A binder for this site has to meet a chemically mixed surface, where aromatic and aliphatic side chains lie among charged groups and stretches of loop backbone. Covering the nonpolar parts can pay, but polar groups that lose their water usually need new partners. The target was a bacterial acetyltransferase of the GNAT family, and the binder was a 63-residue miniprotein. All structures and effects on binding described here were computed, and none was measured at the bench.

Target sequence: MELVLLADKPEAIPQIAKWYNDEWGTPTLNQGANDSSRSTLTLESKLKDYLNRDKLPQILLATHQDEGCGTQVIASAQLRFQEMTTYPETSHWLGGVYVDKAHRGKAIGQCLINGILDLARQHQVSELYLQTEDHSGGLYKKMGWKAVEQVTYHGVKVLVMKLKLNDFYCEQQRQA

Starting binder sequence: MKEFRRLMDTMTEEEAERMIRELNQMLERGDLSEEERKMVVQMIRLLLFRFTLEFVGQGRAAQ

Structure prediction before any mutation:
């Protein structure tokens, strides 16, 4: 499994847009056939904003090399600004964590999140936020994220969590 | 909710922002039934998703 930027594999955009639409687009009231072309094109246009290498926002992909099938994209996550409008516009956020259903239960999400933390450090990000409906903090608490607040945002109770990258980075200005 | 999805296909970002504000005002009034409240919340989630790629409160633990 390899981690690559969306900017280095832009042909993944249609797949990511399909994942987002299927997972968060809520196609629940129809039986299969849908007009996904317009909504997918809108998502694809928005995803192009993440095709950065030297600045944020960015999307990190997990890929799997399958013999005879080539490279397959199996997960994605966002390193972005201001996922909640009640936070500063300059705040940095982990968002859009998605693992392909066939590859769940294999700790791929944790691997991808660790990759996002490495990306954040490379961009001199001092702290990273997320929001979750899992008020226990779930995997994120186990990974060292700390609860900031429980708040209702657009009618949804969420737990906002934070991970301080600055404390680790600033504390140890050491050479390898 | 099918008709709302079709309405979103014709909306501008400015129209979506205005509708999100109106839907939040409905939530803040607090006179909605639980079913109506859930519907309004879902409408806001779809608008934010469609127009900002924001996933309000739905980060699944990827295990």
């Amino acid at each position: 499994m390899e981690l690559v930027l969306l900017a280095d594999k832009p042909e993944a955009i249609p797949q990511i847009a399909k994942w987002y639409n299927d997972e968060w687009g809520t196609p629940t009231l129809n039986q299969g056939a849908n007009d996904s072309s317009r909504s997918t094109l809108t998502l694809e246009s928005k995803l192009k904003d993440y095709l950065n290498r030297d600045k944020l926002p960015q999307i990190l992909l997990a890929t799997h090399q399958d013999e005879g099938c080539g490279t397959q994209v199996i997960a994605s996550a966002q390193l972005r600004f201001q996922e909640m409008t009640t936070y500063p516009e300059t705040s940095h956020w982990l968002g859009g964590v998605y693992v392909d259903k066939a590859h769940r239960g294999k700790a791929i999400g944790q691997c991808l999140i660790n990759g996002i933390l490495d990306l954040a450090r490379q961009h001199q990000v001092s702290e990273l936020y997320l929001q979750t409906e899992d008020h226990s903090g779930g995997l994120y608490k186990k990974m060292g994220w700390k609860a900031v607040e429980q708040v209702t945002y657009h009618g949804v109770k969420v737990l906002v969590m934070k991970l301080k990258l600055n404390d680790f980075y600033c504390e140890q200005q050491r050479q390898a | 909710m099918k008709e709302f999805r079709r309405l979103m296909d014709t909306m501008t970002e400015e129209e979506a922002e205005r509708m999100i504000r109106e839907l939040n005002q409905m939530l803040e009034r607090g006179d909605l039934s639980e079913e109506e409240r859930k519907m309004v919340v879902q409408m806001i989630r779809l608008l934010l998703f469609r127009f900002t790629l924001e996933f309000v409160g739905q980060g699944r633990a990827a295990q």

In the starting model, the binder's third helix and the tail after it made most of the contacts, with a few more from the first two helices. Every mutation below was in the binder, and each mutant was made from the running best and compared with it.

Thr12Ser was predicted to leave binding essentially unchanged. The position lay in the loop after the binder's first helix, and neither threonine nor serine made steady contact with the target, so the lost methyl group had no evident role at the interface. The starting design remained the running best.

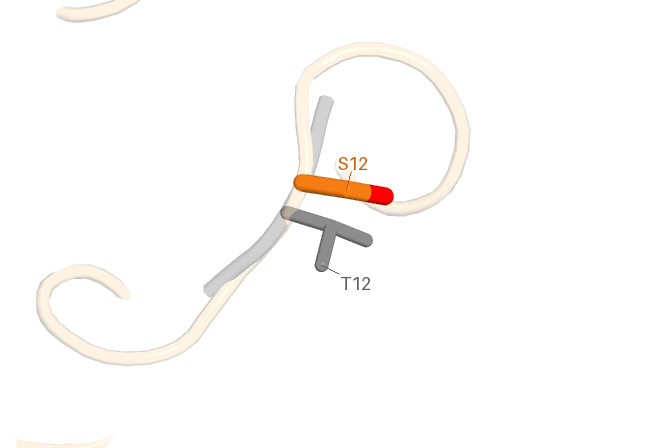
Thr12Ser, with no target residue near enough to draw; close-ups show the old side chain in gray, the new one in orange and target residues in blue. The close-ups each come from a single predicted structure, whose polar contacts are dashed; the description keeps to bonds found in a majority of the models.

Asp9Glu, Ile20Tyr and Gln58Tyr together were predicted to weaken binding. Asp9, in the first helix, had rested against the target's Arg38 and hydrogen-bonded to it through the backbone. Ile20 in the second helix and Gln58 in the tail had only grazed the target's His154 and Glu133, respectively. The mutant could not be placed reliably on the target, leaving no new contacts to interpret, and it was dropped.

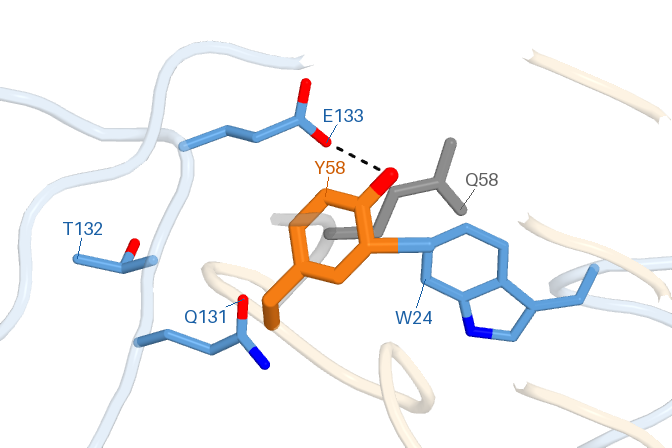
Gln58Tyr with the target's Trp24, Gln131, Thr132 and Glu133.

With Thr10Ala, predicted binding stayed about the same. This first-helix threonine had just brushed the target's Arg38, and alanine made no lasting contact. The binder's neighboring Asp9 traded its backbone hydrogen bond to Arg38 for a salt bridge. The mutation was not kept.

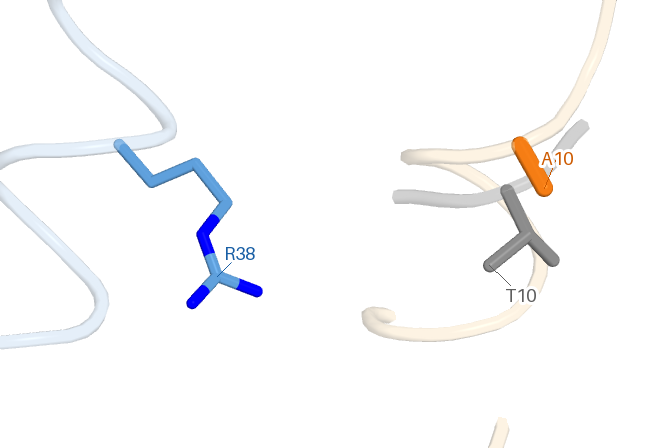
Thr10Ala beside the target's Arg38.

Ile20Tyr alone was predicted to weaken binding and was discarded. Isoleucine had made only slight contact with the target's His154, and with tyrosine there was again no dependable bound arrangement. This mutation could therefore have accounted for the earlier triple mutant's result. The larger ring may have crowded the interface or the binder's own helices, but the contacts could not say.

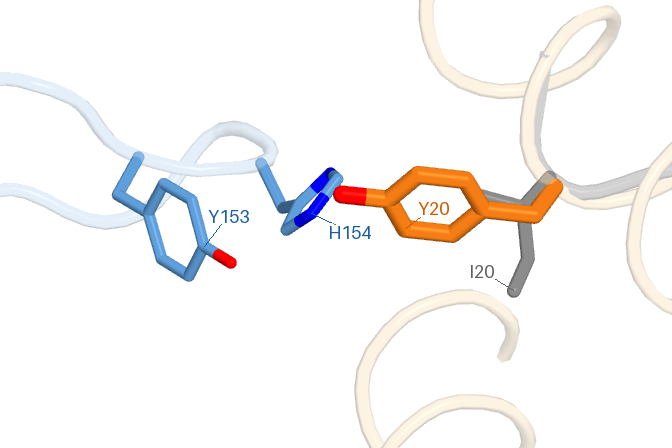
Ile20Tyr laid onto the earlier design's pose, with the target's Tyr153 and His154.

Arg50Tyr was predicted to strengthen binding greatly. Near the end of the third helix, arginine had simply leaned on the target's Ser39. Tyrosine kept that contact, added packing against the target's Gly25 and Leu43, and hydrogen-bonded to Asn21 and to both the side chain and backbone of Thr26. A rigid ring tipped with a hydroxyl probably suited this partly nonpolar, partly polar patch better than a flexible cation. The binder's Leu46 also gained contact with the target's Thr26, while Asp9 lost its hold on the target's Arg38 and Leu53 slipped off the target's Leu47. This mutant became the running best.

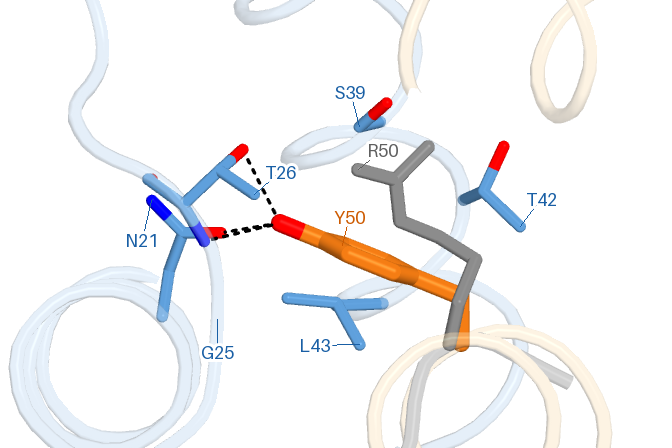
Arg50Tyr among the target's Asn21, Gly25, Thr26, Ser39, Thr42 and Leu43.

Val56Ile made no appreciable difference to predicted binding. In the tail, valine had lain against the target's Tyr153 and Val156, and the longer isoleucine also reached His154. Elsewhere, the binder's Leu53 regained the target's Leu47, and Gln58 lost a hydrogen bond to the target's Trp24. Either branched side chain seemed acceptable, and the running best kept valine.

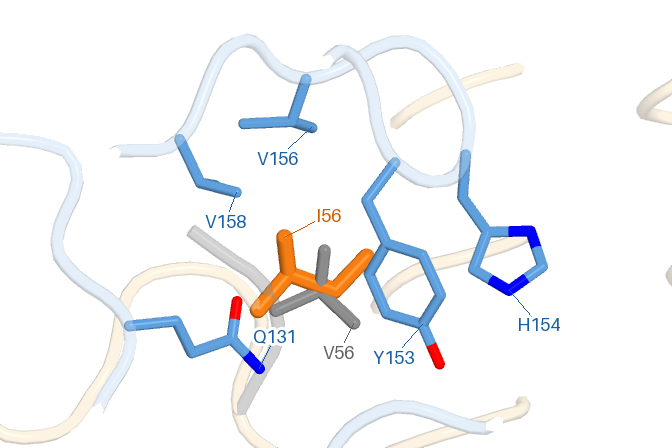
Val56Ile with the target's Gln131, Tyr153, His154, Val156 and Val158.

The pair Leu53Phe and Gln58Asn was predicted to strengthen binding. At the start of the tail, Leu53 had touched the target's Tyr20 and Lys46. Phenylalanine extended that packing to the target's Leu43, Leu47 and Tyr50 and kept the backbone hydrogen bond to Arg80, apparently filling a largely nonpolar pocket more completely. Gln58 had packed and hydrogen-bonded against the target's Trp24. The shorter asparagine instead lay on Gly95, bonded to the backbone of Leu94, Gly96 and Val97, and paired its own backbone with that of Gln131. Either mutation might have supplied the gain, and both entered the running best.

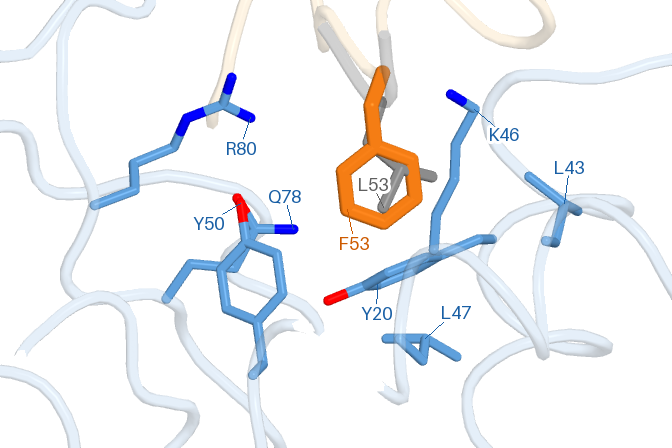
Leu53Phe among the target's Tyr20, Leu43, Lys46, Leu47, Tyr50, Gln78 and Arg80.

Combining the reversion Phe53Leu with Ala62Ser was predicted to weaken binding. Leucine retained most of the pocket contacts but no longer reached the target's Leu43. Near the tail's tip, alanine had packed against the target's Val97, whereas the more polar serine only skimmed Val97, Val99 and Gly109. Both mutations loosened nonpolar packing, so either could have been responsible, and neither was kept.

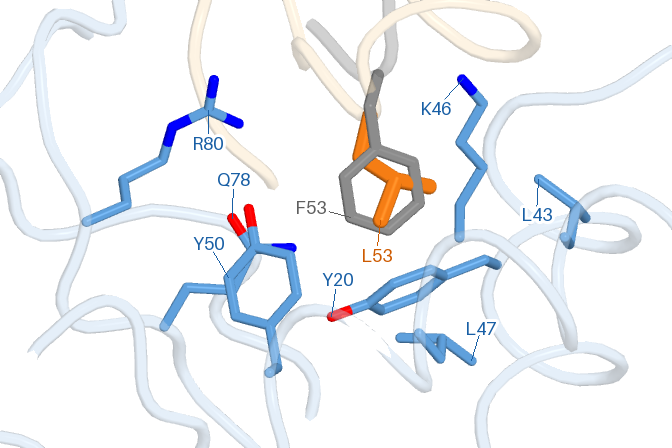
Phe53Leu with the target's Tyr20, Leu43, Lys46, Leu47, Tyr50, Gln78 and Arg80.

Phe53Tyr, Glu54Arg and Ala62Pro, made together, were predicted to weaken binding. Tyr53 kept the target's Leu43 and Lys46 but lost Tyr20, Leu47 and Tyr50, perhaps because its hydroxyl was hard to accommodate. Glu54 had hydrogen-bonded to the target's Tyr153. Arginine instead bonded to Gln82 and packed on Glu83 and Thr85, but brought positive charge close to the target's Arg80. Pro62 made only glancing contact with the target's Val97, and the binder's Tyr50 came off the target's Leu43. The cost could not be divided among the mutations, and the running best stood.

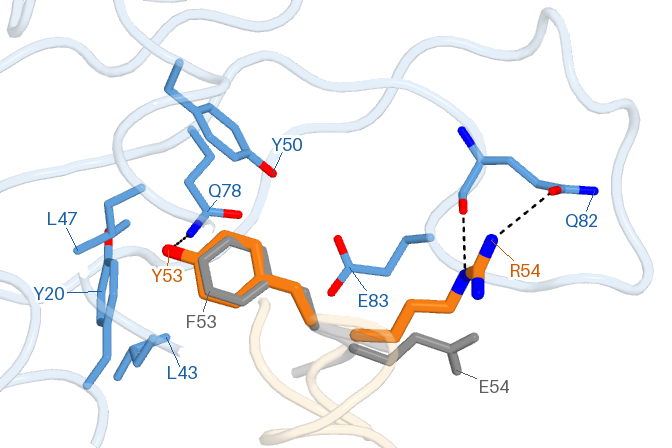
Phe53Tyr and Glu54Arg with the target's Tyr20, Leu43, Leu47, Tyr50, Gln78, Gln82 and Glu83.

Asn24Asp, Val56Ile and Arg60Tyr were jointly predicted to strengthen binding. In the second helix, aspartate preserved asparagine's hydrogen bond to the target's His154 and added packing against it. Ile56 again reached that histidine as well as Tyr153 and Val156. In the tail, Arg60 had hardly touched the target's Glu23 and Glu133, whereas tyrosine settled against Val97 and Gly109. Since Val56Ile had been neutral in an earlier background, the other two mutations were likelier sources of the gain, though neither was isolated. All three were carried into the new running best.

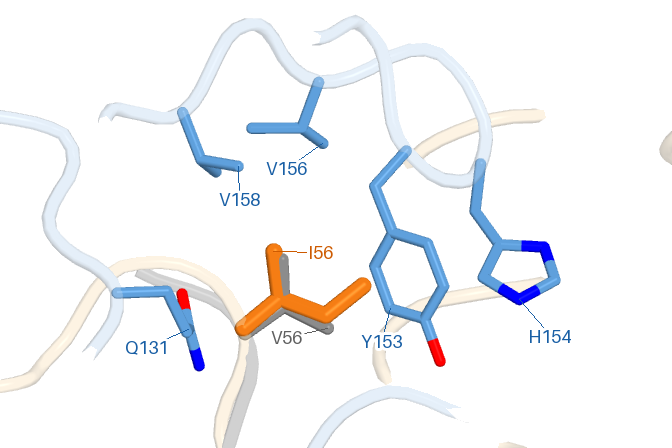
Val56Ile beside the target's Gln131, Tyr153, His154, Val156 and Val158.

The mutant carrying Phe53Leu, Asn58Glu and Tyr60Lys was predicted to bind more weakly. Leucine once more fell short of the target's Leu43. Asn58, which in the running best held only its backbone pairing with the target's Gln131, gave way to a glutamate bonded to Tyr140 and the backbone of Val97. Lys60 gave up tyrosine's packing and merely brushed the target's Glu23. The new polar contacts may not have repaid the loss of two aromatic rings, and the set was dropped.

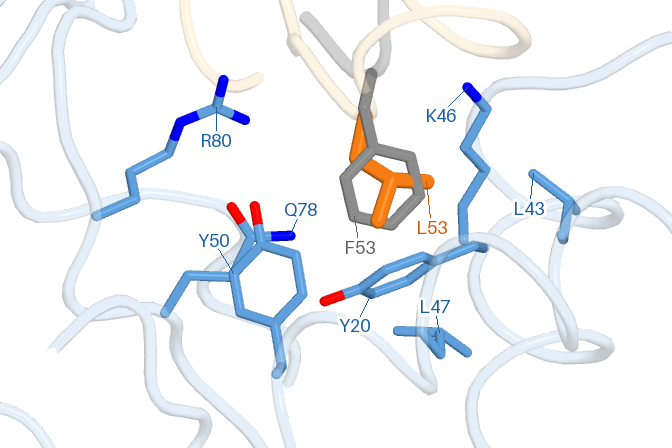
Phe53Leu against the target's Tyr20, Leu43, Lys46, Leu47, Tyr50, Gln78 and Arg80.

Phe53Gly was predicted to weaken binding severely. The backbone hydrogen bond to the target's Arg80 survived, but all packing in the pocket vanished. The binder's Glu13 also lost its salt bridge to the target's Lys46, and the binder's Tyr50 lost contact with the target's Leu43. This single mutation suggested that the ring both filled the pocket and steadied nearby contacts, although glycine's flexibility may have added to the cost. Phenylalanine stayed.

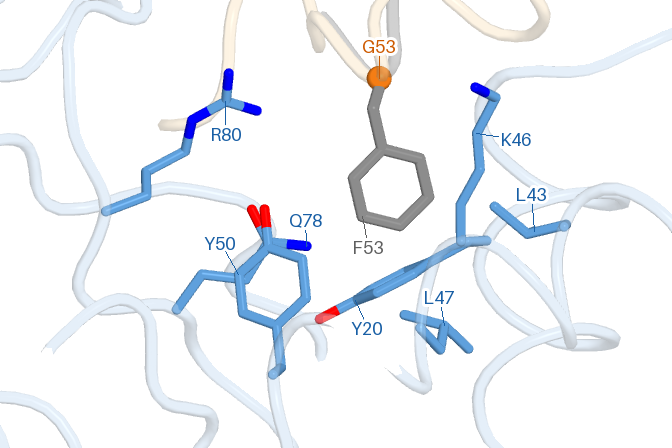
Phe53Gly with the target's Tyr20, Leu43, Lys46, Leu47, Tyr50, Gln78 and Arg80.

Leu46Phe with Glu54Asp was predicted to weaken binding and was set aside. In the third helix, phenylalanine covered the same target residues as leucine, Gly25 and Thr26. The shorter Asp54 stayed against the target's Glu83 but exchanged the hydrogen bond to Tyr153 for a salt bridge with Arg80. The tail gained contacts with the target's Val97, Val99 and Arg104, while the binder's Phe55 lost its backbone bond to the target's Gln131. These mixed changes did not clearly explain the result.

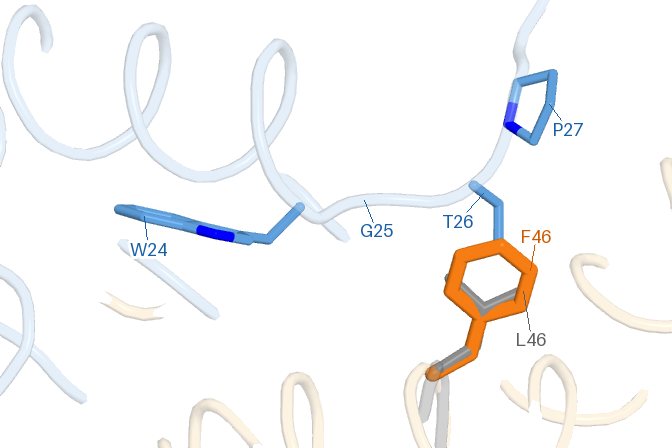
Leu46Phe over the target's Trp24, Gly25, Thr26 and Pro27.

On its own, Phe53Gln was predicted to weaken binding. Glutamine kept the backbone bond to the target's Arg80 and found a hydrogen bond to Gln78, but of the ring's packing partners it retained only Lys46. The binder's Phe55 again lost its bond to the target's Gln131. A polar contact apparently could not replace the buried nonpolar surface, and the running best was unchanged.

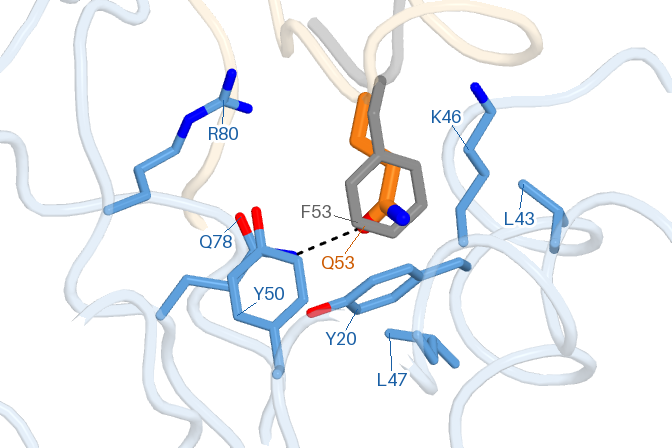
Phe53Gln among the target's Tyr20, Leu43, Lys46, Leu47, Tyr50, Gln78 and Arg80.

The charge reversal Asp9Lys was predicted to weaken binding. In the running best, aspartate had only grazed the target's Arg38 and Ser39, but lysine placed a positive charge near that arginine. Backbone hydrogen bonds from the binder's Met11 to Arg38 and from Phe55 to the target's Gln131 disappeared. Repulsion was a plausible cause, even at this lightly engaged position, and aspartate was retained.

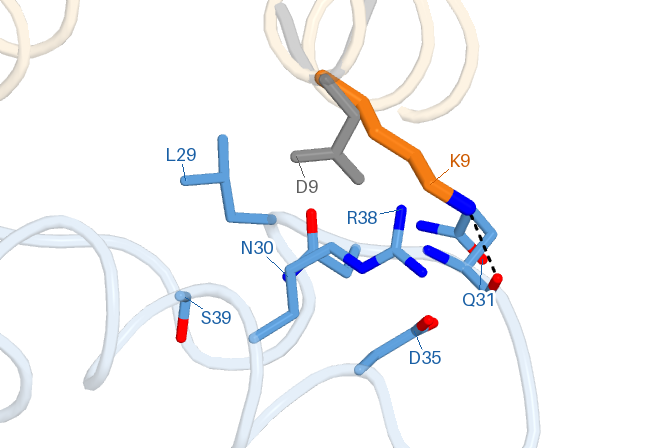
Asp9Lys near the target's Leu29, Asn30, Gln31, Asp35, Arg38 and Ser39.

Together, Met8Leu, Ile20Leu and Glu54Leu were predicted to weaken binding sharply. Leu8, in the first helix, kept methionine's backbone bond to the target's Arg38, and Leu20 packed more closely on the target's His154 than isoleucine had. Leu54 still lay against the target's Glu83 and touched Tyr153, but could not hydrogen-bond to it. That loss may have mattered, though the contacts did not account for so large a drop, and none of the mutations was kept.

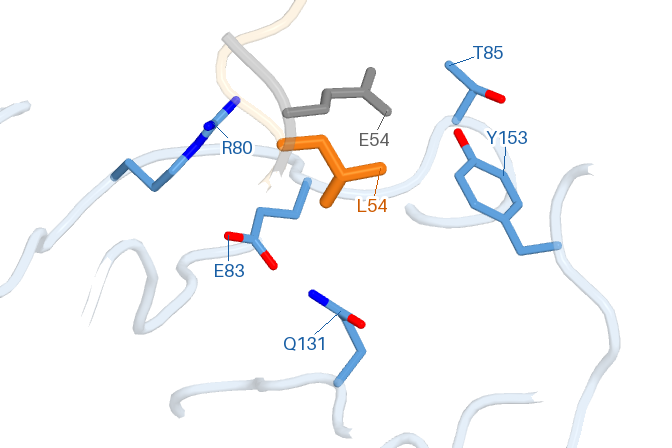
Glu54Leu with the target's Arg80, Glu83, Thr85, Gln131 and Tyr153.

The best design overall carried Asn24Asp, Arg50Tyr, Leu53Phe, Val56Ile, Gln58Asn and Arg60Tyr. It was predicted to bind far more strongly than the starting design, with a confidently modelled interface.

Final binder sequence: MKEFRRLMDTMTEEEAERMIRELDQMLERGDLSEEERKMVVQMIRLLLFYFTFEFIGNGYAAQ

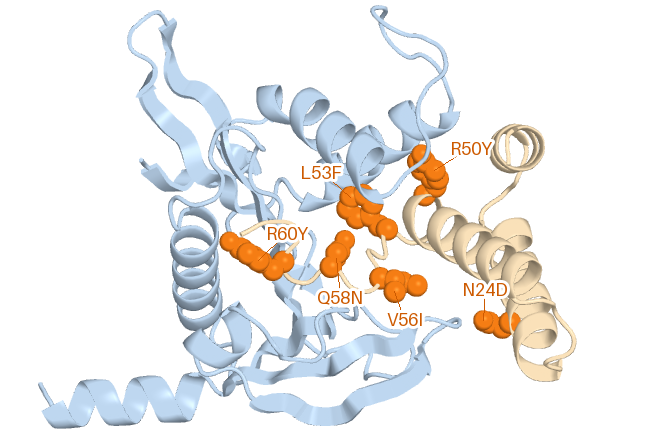
The final complex, with the target in pale blue, the binder in pale orange and side chains that differ from the start as orange spheres.

For this target, the predictions most clearly favored two aromatic anchors. Binder position 50 did best with tyrosine, which packed against the target's Gly25 and Leu43 while bonding to Asn21 and Thr26. Position 53 did best with phenylalanine, in the pocket formed by the target's Tyr20, Leu43, Lys46, Leu47 and Tyr50. The binder's Phe49 and Phe55, against the target's Tyr20 and Trp24, and its salt bridges from Glu13 to Lys46 and Arg45 to Glu133 also featured in the final interface but were never varied.

Position 56 accepted valine or isoleucine. Asp24, Asn58 and Tyr60 in the binder were favored only in combinations, as was keeping Glu54, since every replacement there lost the bond to the target's Tyr153 and came in a mutant predicted to bind more weakly. Binder positions 10 and 12 tolerated the smaller residues tried. The predictions argued against glycine or glutamine at 53 and, less directly, leucine or tyrosine there. They also disfavored tyrosine at binder position 20 and a positive charge at position 9, beside the target's Arg38.